Mutations in an antibody Fv against an archaeal DUF211 domain-containing protein

Target sequence: MGETTTTVRIRRLVLDVLKPHQPRMDVLAYAVAELAGVNSVNLTRTETDSSTEGIVVTIVGDNLIYKDIENVLRDYGSSIHSVDEVVAGEQIIDSVALPDEEER

Starting Fv: VH: EVQLVQSGAEVKKPGASVKVSCKASGYNFDYRAIHWVRQAPGQGLEWIGGIVAVDGWTYYRRKFQGRVTMTADTSTSTVYMELSSLRSEDTAVYYCARGSLGYDTGPDTFDYWGQGTLVTVSS VL: DVQVTQSPSSLSASVGDRVTITCRSSQSIDDDNGSNRLSWYLHKPGKAPQLLIYDVSSRLSGVPDRFSGSGSGTDFTLTISSLQPEDFATYYCLQKHDTLATFGQGTKVEIK

This is the structural model for those sequences.
Amino acid sequence: MGETTTTVRIRRLVLDVLKPHQPRMDVLAYAVAELAGVNSVNLTRTETDSSTEGIVVTIVGDNLIYKDIENVLRDYGSSIHSVDEVVAGEQIIDSVALPDEEER
Amino acid sequence: EVQLVQSGAEVKKPGASVKVSCKASGYNFDYRAIHWVRQAPGQGLEWIGGIVAVDGWTYYRRKFQGRVTMTADTSTSTVYMELSSLRSEDTAVYYCARGSLGYDTGPDTFDYWGQGTLVTVSS
Amino acid sequence: DVQVTQSPSSLSASVGDRVTITCRSSQSIDDDNGSNRLSWYLHKPGKAPQLLIYDVSSRLSGVPDRFSGSGSGTDFTLTISSLQPEDFATYYCLQKHDTLATFGQGTKVEIK
Repeated sequence: MGETTTTVRIRRLVLDVLKPHQPRMDVLAYAVAELAGVNSVNLTRTETDSSTEGIVVTIVGDNLIYKDIENVLRDYGSSIHSVDEVVAGEQIIDSVALPDEEER
Repeated sequence: EVQLVQSGAEVKKPGASVKVSCKASGYNFDYRAIHWVRQAPGQGLEWIGGIVAVDGWTYYRRKFQGRVTMTADTSTSTVYMELSSLRSEDTAVYYCARGSLGYDTGPDTFDYWGQGTLVTVSS
Repeated sequence: DVQVTQSPSSLSASVGDRVTITCRSSQSIDDDNGSNRLSWYLHKPGKAPQLLIYDVSSRLSGVPDRFSGSGSGTDFTLTISSLQPEDFATYYCLQKHDTLATFGQGTKVEIK
């Protein structure tokens, strides 16, 4: 058997998150970025009221584990309202250029 | 090498306050939580609360709310825990511990601990 | 608040014995979106506690394979398959729920 196998993994998550004003956004971003399998994280505030903030959390990585991400968010007082985007794929497929990029 | 080094033993009278320090080194102190755990003689471990240093964000067990104050000094990489209105049942060894992150130990553990600080409350 | 109860409170055992310690939580940790937020610690007098098991069943690097953890919902178990002389200590489970953490009261394992 000379076949190679690849493992399908979650590569990007976009989450709608409710966050208290503390901790600060940079504290939460640092904690998420320290997780194994995470390459980068972006937190963007979408709304704010007197006690909470709505944020969009975009996570990109080689092997995203939803439970670990959720745990960190909960440890920092936050909760996931919805999963707005999921990207899953094999590493080889994820690195391929889009067909229309060659026409430019 | 992560290290947590605590201040020395204290003897206090009932009604006083005590402030225990925990100096950290070997990691990014600003962005990691430090927790406090105590053990009274003949008793088990009891979690008190935690603090994220750079932002001063604290969270306490309800039993200690109103008597405990945690603060951090990022310039010296030191966390302080102050416990007020001391009673004899507050006699314990007080430990600081770093909240874990990352791949090897998961996000929900205390991976490095200080040596402990004995606080004795007696008349 | 979450309450965590260990049993037994103490036990006596000989080298080579199989030991089982249980931890029961007043709330299921799984109904928080399947989070496994239970860990086990070893504590010897005069020393700081040591992490043994995290995420219910994962051994910390360097922990011997005679230690195993299992369980779900409200009921969790630490098993030591064959006690060694260095295993006589007090064992604690820890449950995290949101920002809070709760230790069990401890199980002292004594030499017979």

The site on the target comprises a loop from Gln22 to Arg24, a helical stretch from Asp26 to Glu34 with the loop just beyond it, and another helical stretch from Tyr66 to Tyr76. Binder residues are marked HC (heavy chain) or LC (light chain) and numbered sequentially along each chain. Nobody has measured binding here: every structure and outcome comes from computation. Each variant is made from, and compared with, the baseline, meaning the best design so far.

Variant 1. HC p.Asp55Gln is paired with LC p.Thr99Asp. HC Asp55, in CDR-H2, hydrogen-bonds to target Gln22 and the Arg24 backbone; LC Thr99, in CDR-L3, grazes target Arg74, Asp75 and Gly77. Under these mutations, predicted binding is far worse. No reliable complex emerges. A longer side chain may misfit the target loop, or the new acid may repel target Asp75.

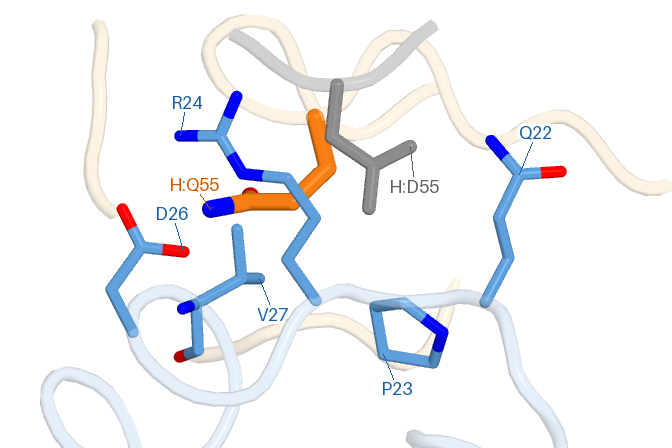
HC p.Asp55Gln overlaid on the baseline pose, with the old side chain gray, the new one orange, and target residues, including Gln22 and Arg24, blue. Here and below, any dashes link polar atoms that lie close in one sampled model; the text counts only contacts that most of the models share.

Variant 2. HC p.Tyr31His changes a CDR-H1 residue that hydrogen-bonds to target Asp26 and rests against Val27 and Tyr30. After this mutation, the binder shows a large predicted loss in affinity. Its placement becomes uncertain. Histidine is shorter and more polar, and probably cannot cover this patch while also reaching the acid.

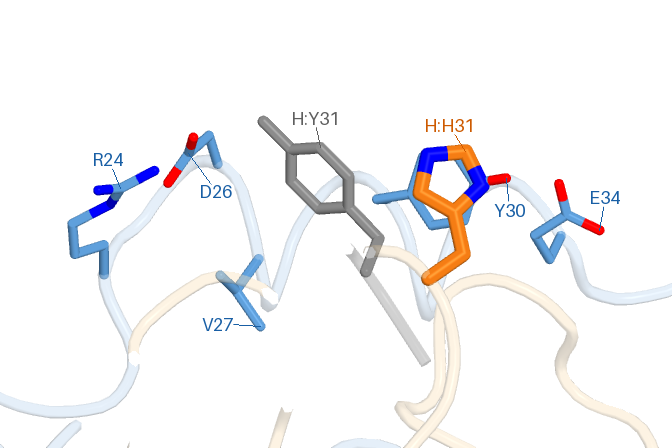
HC p.Tyr31His overlaid on the baseline pose, near target Asp26, Val27 and Tyr30.

Variant 3. LC p.Asp98Arg reverses the charge of a CDR-L3 residue salt-bridged to target Arg74. Swapping in arginine is expected to leave a much weaker binder. The modelled arrangement is unreliable, but attraction turning into repulsion is a likely cause.

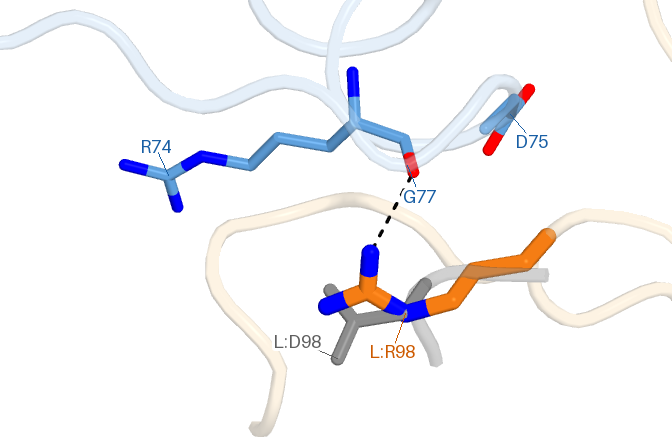
LC p.Asp98Arg beside target Arg74, Asp75 and Gly77.

Variant 4. HC p.Leu101Ile comes with LC p.Asn33Asp. HC Leu101, in CDR-H3, touches target Glu34; LC Asn33, in CDR-L1, hydrogen-bonds to target Glu70. Upon these mutations, the complex is predicted to form far less readily. There is no dependable structure to inspect. An acid facing target Glu70 is suspect, though isoleucine's different branching may also matter.

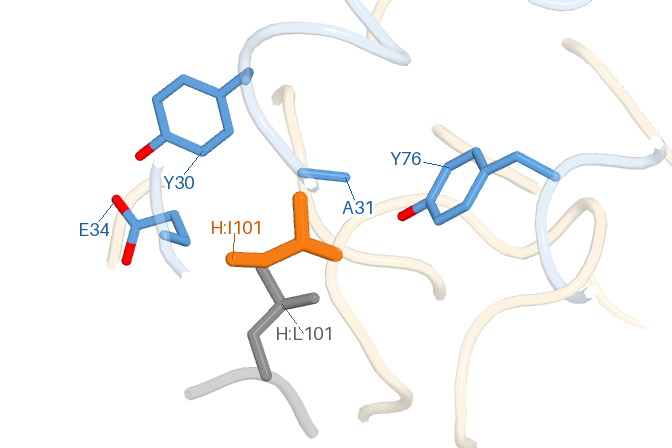
HC p.Leu101Ile overlaid on the baseline pose, near target Ala31, Glu34 and Tyr76.

Variant 5. HC p.Asp55His replaces only the aspartate that hydrogen-bonds to target Gln22 and Arg24. If this mutation goes ahead, the baseline is predicted to be much the better binder. The variant finds no convincing position, which suggests that a bulky ring cannot substitute for a compact carboxylate at this loop.

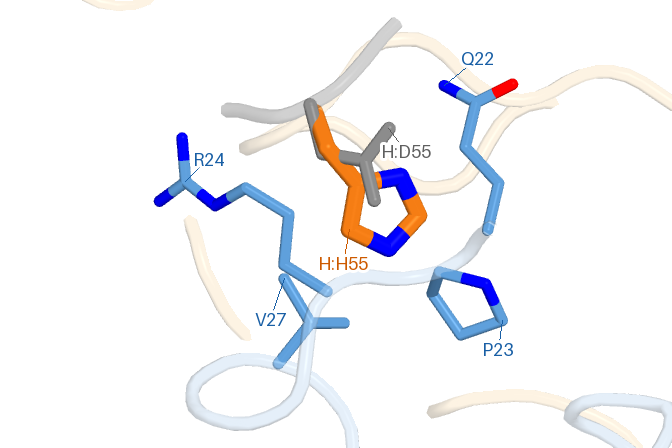
HC p.Asp55His overlaid on the baseline pose, near target Gln22, Pro23 and Arg24.

Variant 6. HC p.Asp108Gly removes a CDR-H3 side chain lying close to target Asp75. If it is introduced, the computed verdict is a large improvement, and this variant becomes the baseline. HC Gly108 hardly meets target Asp75, while HC Pro107 gains contact with target Asn71. Relief of repulsion between the acids is the likely reason, perhaps helped by glycine's flexibility.

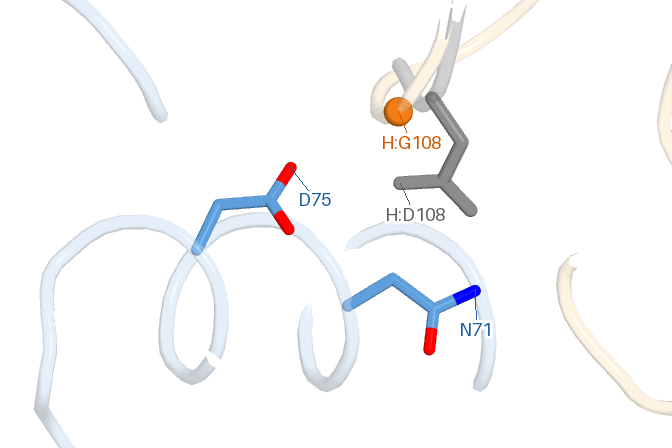
HC p.Asp108Gly beside target Asn71 and Asp75.

Variant 7. CDR-H3 receives HC p.Leu101Ser, p.Tyr103Lys and p.Pro107Ile. In this baseline, the leucine touches target Tyr30, Ala31, Glu34 and Tyr76; the tyrosine, Ala36; and the proline, Leu35, Asn71 and Val72. Under these mutations, predicted binding is better, and all are carried forward. HC Ser101 and Lys103 touch target Glu34, while HC Ile107 adds target Asp68 to proline's partners. Broader packing by isoleucine and a positive charge near the glutamate may outweigh the lost leucine contacts, but no mutation is isolated.

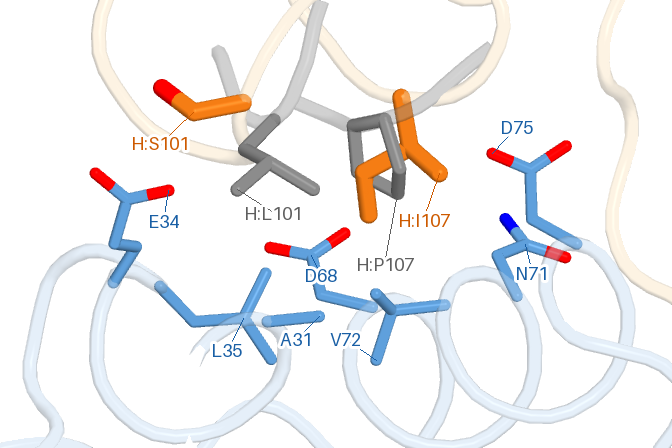
HC p.Pro107Ile and p.Leu101Ser among target Glu34, Leu35, Asp68, Asn71 and Val72.

Variant 8. HC p.Arg32Lys alters a CDR-H1 residue that only brushes target Glu34. After this mutation, predicted affinity is about level with the baseline, which is kept. The lysine forms a salt bridge with that glutamate. The cost of shedding water may offset the attraction, so an added bridge need not bring a gain.

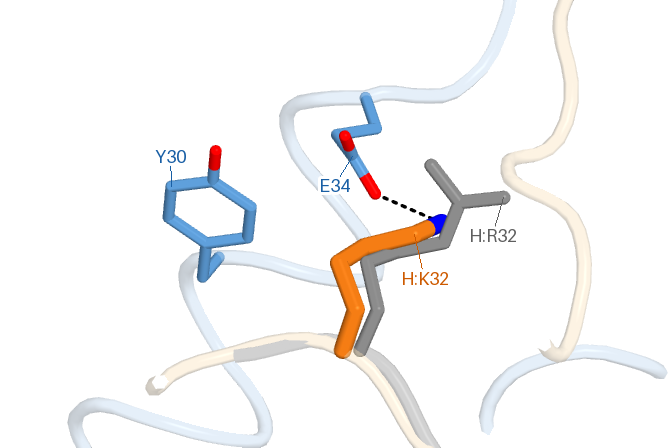
HC p.Arg32Lys beside target Tyr30 and Glu34.

Variant 9. HC p.Tyr31Leu accompanies LC p.Gly34Asn. The tyrosine engages target Asp26, Val27 and Tyr30; the CDR-L1 glycine has no consistent partner in this baseline. Swapping in both is expected to leave a weaker binder. HC Leu31 retains target Val27 and Tyr30 but loses Asp26, LC Asn34 grazes target Arg74, and HC Val54 picks up target Arg24. The missing hydrogen bond is a plausible cause, although replacing glycine may also strain the light-chain loop.

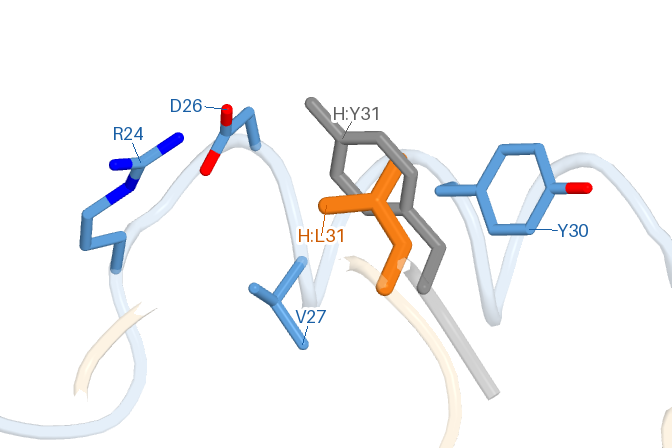
HC p.Tyr31Leu beside target Asp26, Val27 and Tyr30.

Variant 10. LC p.Thr99Trp enlarges a residue that skims the target from Arg74 to Gly77. Upon this mutation, the complex is predicted to form less readily. Tryptophan lies against target Asp75 and Gly77, so the contacts, being closer, do not explain the loss.

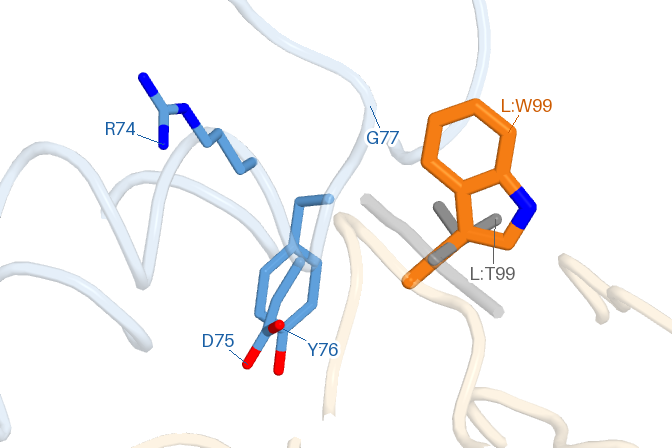
LC p.Thr99Trp beside target Arg74, Asp75, Tyr76 and Gly77.

Variant 11. HC p.Asp55Ser joins HC p.Gly102Tyr. The aspartate hydrogen-bonds to target Gln22 and Arg24; the CDR-H3 glycine bonds backbone to backbone with target Ala36. If both go ahead, the baseline remains the better predicted binder. HC Ser55 merely touches target Arg24. HC Tyr102 spreads over target Ala31, Glu34, Leu35, Val72 and Tyr76 and hydrogen-bonds to Asp75, while target Glu34 trades contact with HC Ser101 for a bridge to HC Arg32. The new packing apparently fails to repay the lost hydrogen bonds.

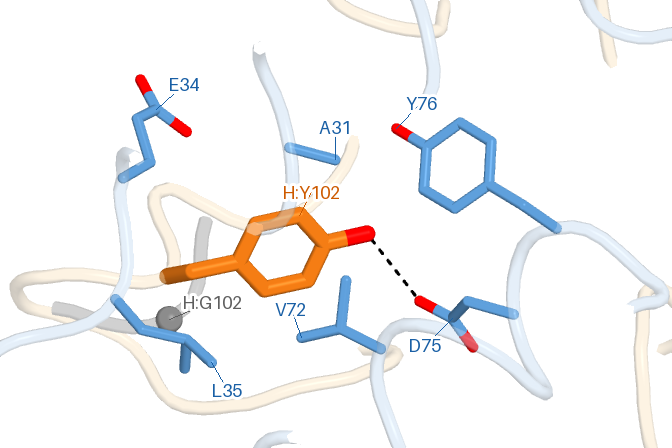
HC p.Gly102Tyr among target Ala31, Glu34, Val72, Asp75 and Tyr76.

Variant 12. HC p.Ser101Leu is combined with LC p.Asp30Gln. The serine touches target Glu34; the CDR-L1 aspartate has no lasting target contact. If these are introduced, the computed verdict is improvement, and both enter the baseline. HC Leu101 reaches target Ala31, Glu34 and Tyr76. LC Gln30 stays off the target, but LC Asn33 gains contact with target Lys67 and a hydrogen bond to Glu70. Restored hydrophobic packing, an indirect effect on CDR-L1, or both may be responsible.

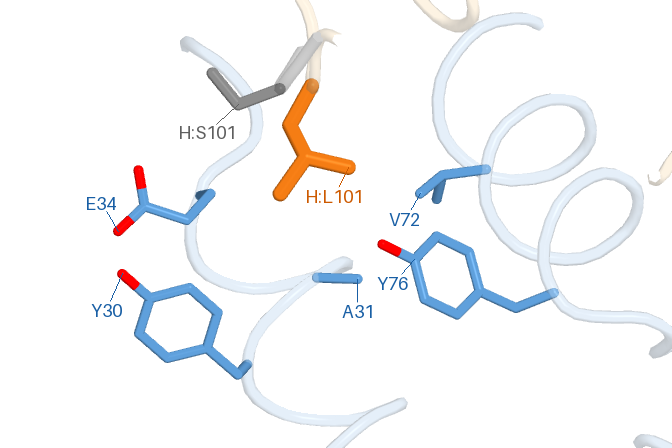
HC p.Ser101Leu among target Ala31, Glu34 and Tyr76.

Variant 13. The mutations are LC p.Ser35Gly, p.Thr99Gln and p.Leu100Thr. The CDR-L1 serine touches target Lys67 and hydrogen-bonds to Asn71; in CDR-L3, the threonine skims target Arg74 to Gly77 and the leucine has no regular partner. Under these mutations, predicted binding is worse. LC Gln99 meets target Asp75 and Gly77, LC Thr100 stays clear, and target Arg74 switches its salt bridge from LC Asp31 to LC Asp98. The serine's hydrogen bond disappears, as do those from LC Asn33 to target Glu70 and Asn71, suggesting a loosened CDR-L1.

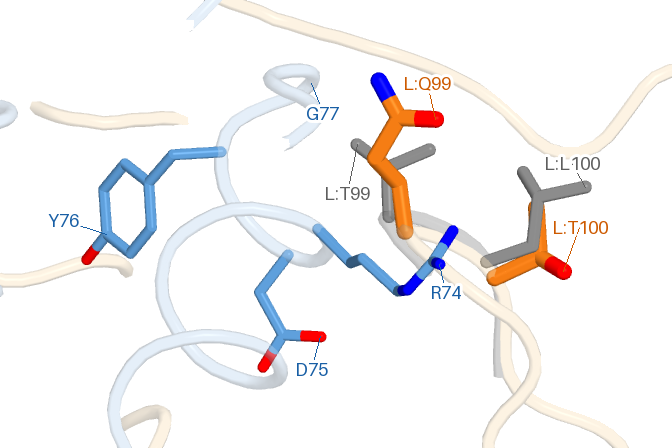
LC p.Thr99Gln and p.Leu100Thr with target Arg74, Asp75 and Gly77.

Variant 14. LC p.Ser35Leu changes only the serine facing target Lys67 and Asn71. After this mutation, the binder shows a predicted loss in affinity. Leucine touches target Lys67, Glu70, Asn71 and Arg74, but both it and LC Asn33 now lack a hydrogen bond to target Asn71. As with glycine, the likely problem is a disrupted polar network.

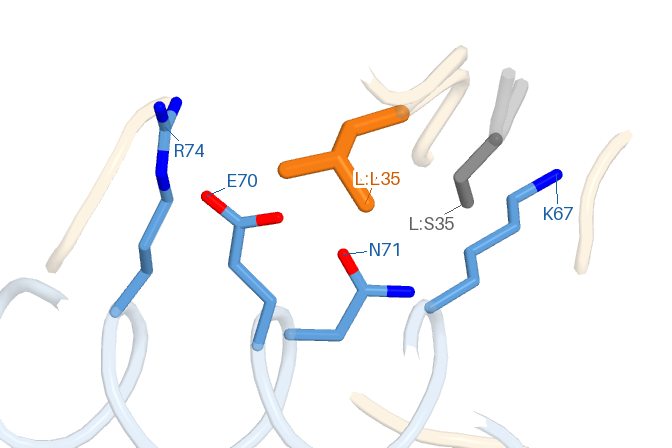
LC p.Ser35Leu among target Lys67, Glu70, Asn71 and Arg74.

Variant 15. HC p.Tyr31Ile is paired with LC p.Asn33Thr. The tyrosine hydrogen-bonds to target Asp26, and the asparagine to target Glu70, Asn71 and the Lys67 backbone. Swapping in both is expected to leave a weaker binder. HC Ile31 keeps target Val27 and Tyr30 and gains a backbone hydrogen bond to Tyr76; LC Thr33 simply leans on target Tyr66 and Glu70. Nearby heavy-chain contacts also shift. Losing the original hydrogen bonds at either position could explain the result.

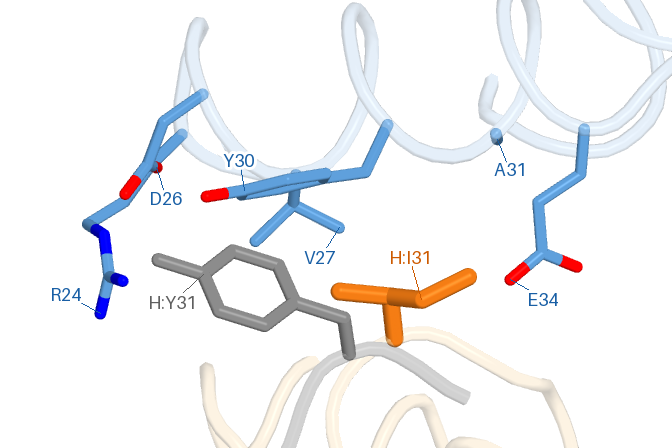
HC p.Tyr31Ile beside target Asp26, Val27 and Tyr30.

Variant 16. HC p.Tyr31Asp, p.Trp57Met and p.Lys103Arg come together. The tyrosine bonds to target Asp26, the CDR-H2 tryptophan covers target Gln22, Pro23 and Tyr76, and the lysine now forms a salt bridge with target Glu34. Upon these mutations, the complex is predicted to form far less readily. No trustworthy pose remains. An acid beside target Asp26 and the loss of aromatic surface are plausible causes that cannot be separated here.

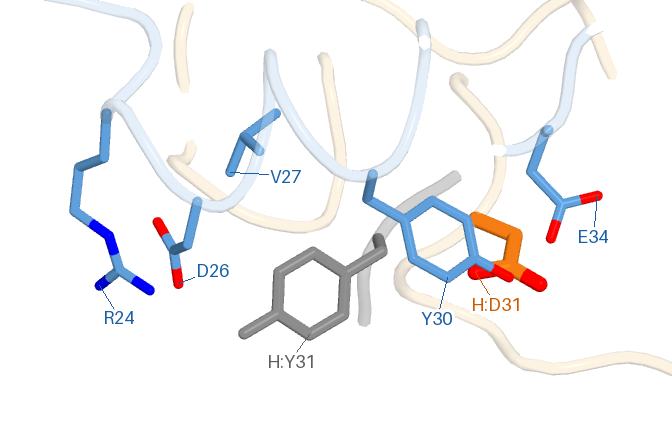
HC p.Tyr31Asp overlaid on the baseline pose, near target Asp26, Val27 and Tyr30.

Variant 17. HC p.Trp57Phe changes just the ring lying against target Gln22, Pro23 and Tyr76. If it goes ahead, the baseline is predicted to be the better binder by far. Phenylalanine keeps the same partners, though HC Asp55 loses target Val27, and LC His97 and Asp98 lose packing against target Arg74. These shifts hardly explain so large a drop; perhaps the bigger indole fills the space more completely.

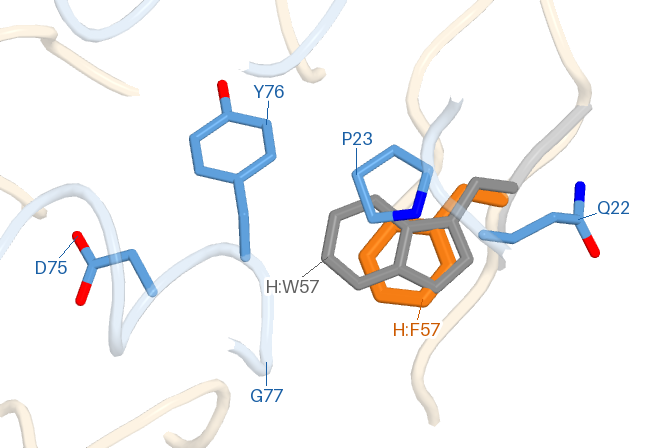
HC p.Trp57Phe beside target Gln22, Pro23 and Tyr76.

Variant 18. HC p.Ala33Trp and p.Asp55Met accompany LC p.Arg37Val. The CDR-H1 alanine grazes target Tyr76, the aspartate bonds to target Gln22 and Arg24, and the CDR-L1 arginine touches target Asn71 and forms a salt bridge with Asp75. If these are introduced, the computed verdict is severe impairment. The binder cannot be placed with confidence. Crowding by tryptophan and the removal of polar partners may each contribute.

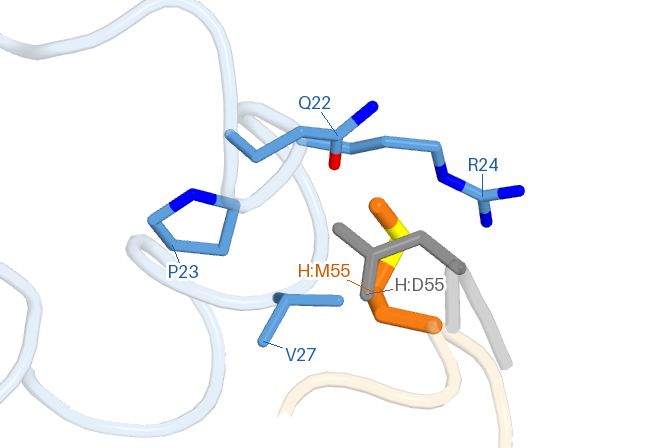
HC p.Asp55Met beside target Gln22, Pro23 and Arg24.

The best design overall is variant 12, predicted to bind far better than the start. It carries HC p.Tyr103Lys, p.Pro107Ile and p.Asp108Gly with LC p.Asp30Gln, while HC Leu101 is back as it began.

Final Fv: VH: EVQLVQSGAEVKKPGASVKVSCKASGYNFDYRAIHWVRQAPGQGLEWIGGIVAVDGWTYYRRKFQGRVTMTADTSTSTVYMELSSLRSEDTAVYYCARGSLGKDTGIGTFDYWGQGTLVTVSS VL: DVQVTQSPSSLSASVGDRVTITCRSSQSIQDDNGSNRLSWYLHKPGKAPQLLIYDVSSRLSGVPDRFSGSGSGTDFTLTISSLQPEDFATYYCLQKHDTLATFGQGTKVEIK

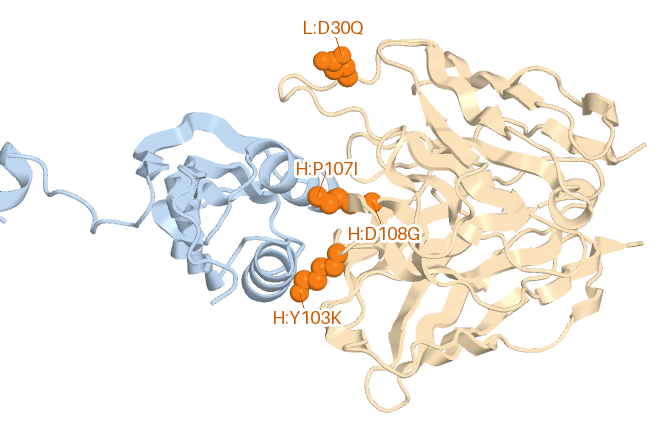
The whole final complex, with the target pale blue, the binder pale orange, and side chains that differ from the start as orange spheres.

On the heavy-chain side, the predictions favor large aromatics and a short acid: HC Tyr31 across target Asp26, Val27 and Tyr30, HC Trp57 against target Gln22, Pro23 and Tyr76, and HC Asp55 hydrogen-bonding to the target loop. In CDR-H3 they favor glycine over an acid at HC position 108, near target Asp75. Hydrophobic HC Leu101 and Ile107 lie on the helices, and positive HC Lys103 pairs with target Glu34, although support for these comes only from combined mutations.

On the light-chain side, the predictions favor small hydrogen-bonding residues, LC Asn33 and Ser35, at target Lys67, Glu70 and Asn71. Charges are complementary in the final model, with LC Arg37 and Lys96 at target Asp75, and LC Asp31 and Asp98 at target Arg74. The predictions argue against placing like charges together, shrinking the aromatic anchors, adding bulk at LC position 99, and trading hydrogen bonds for extra packing.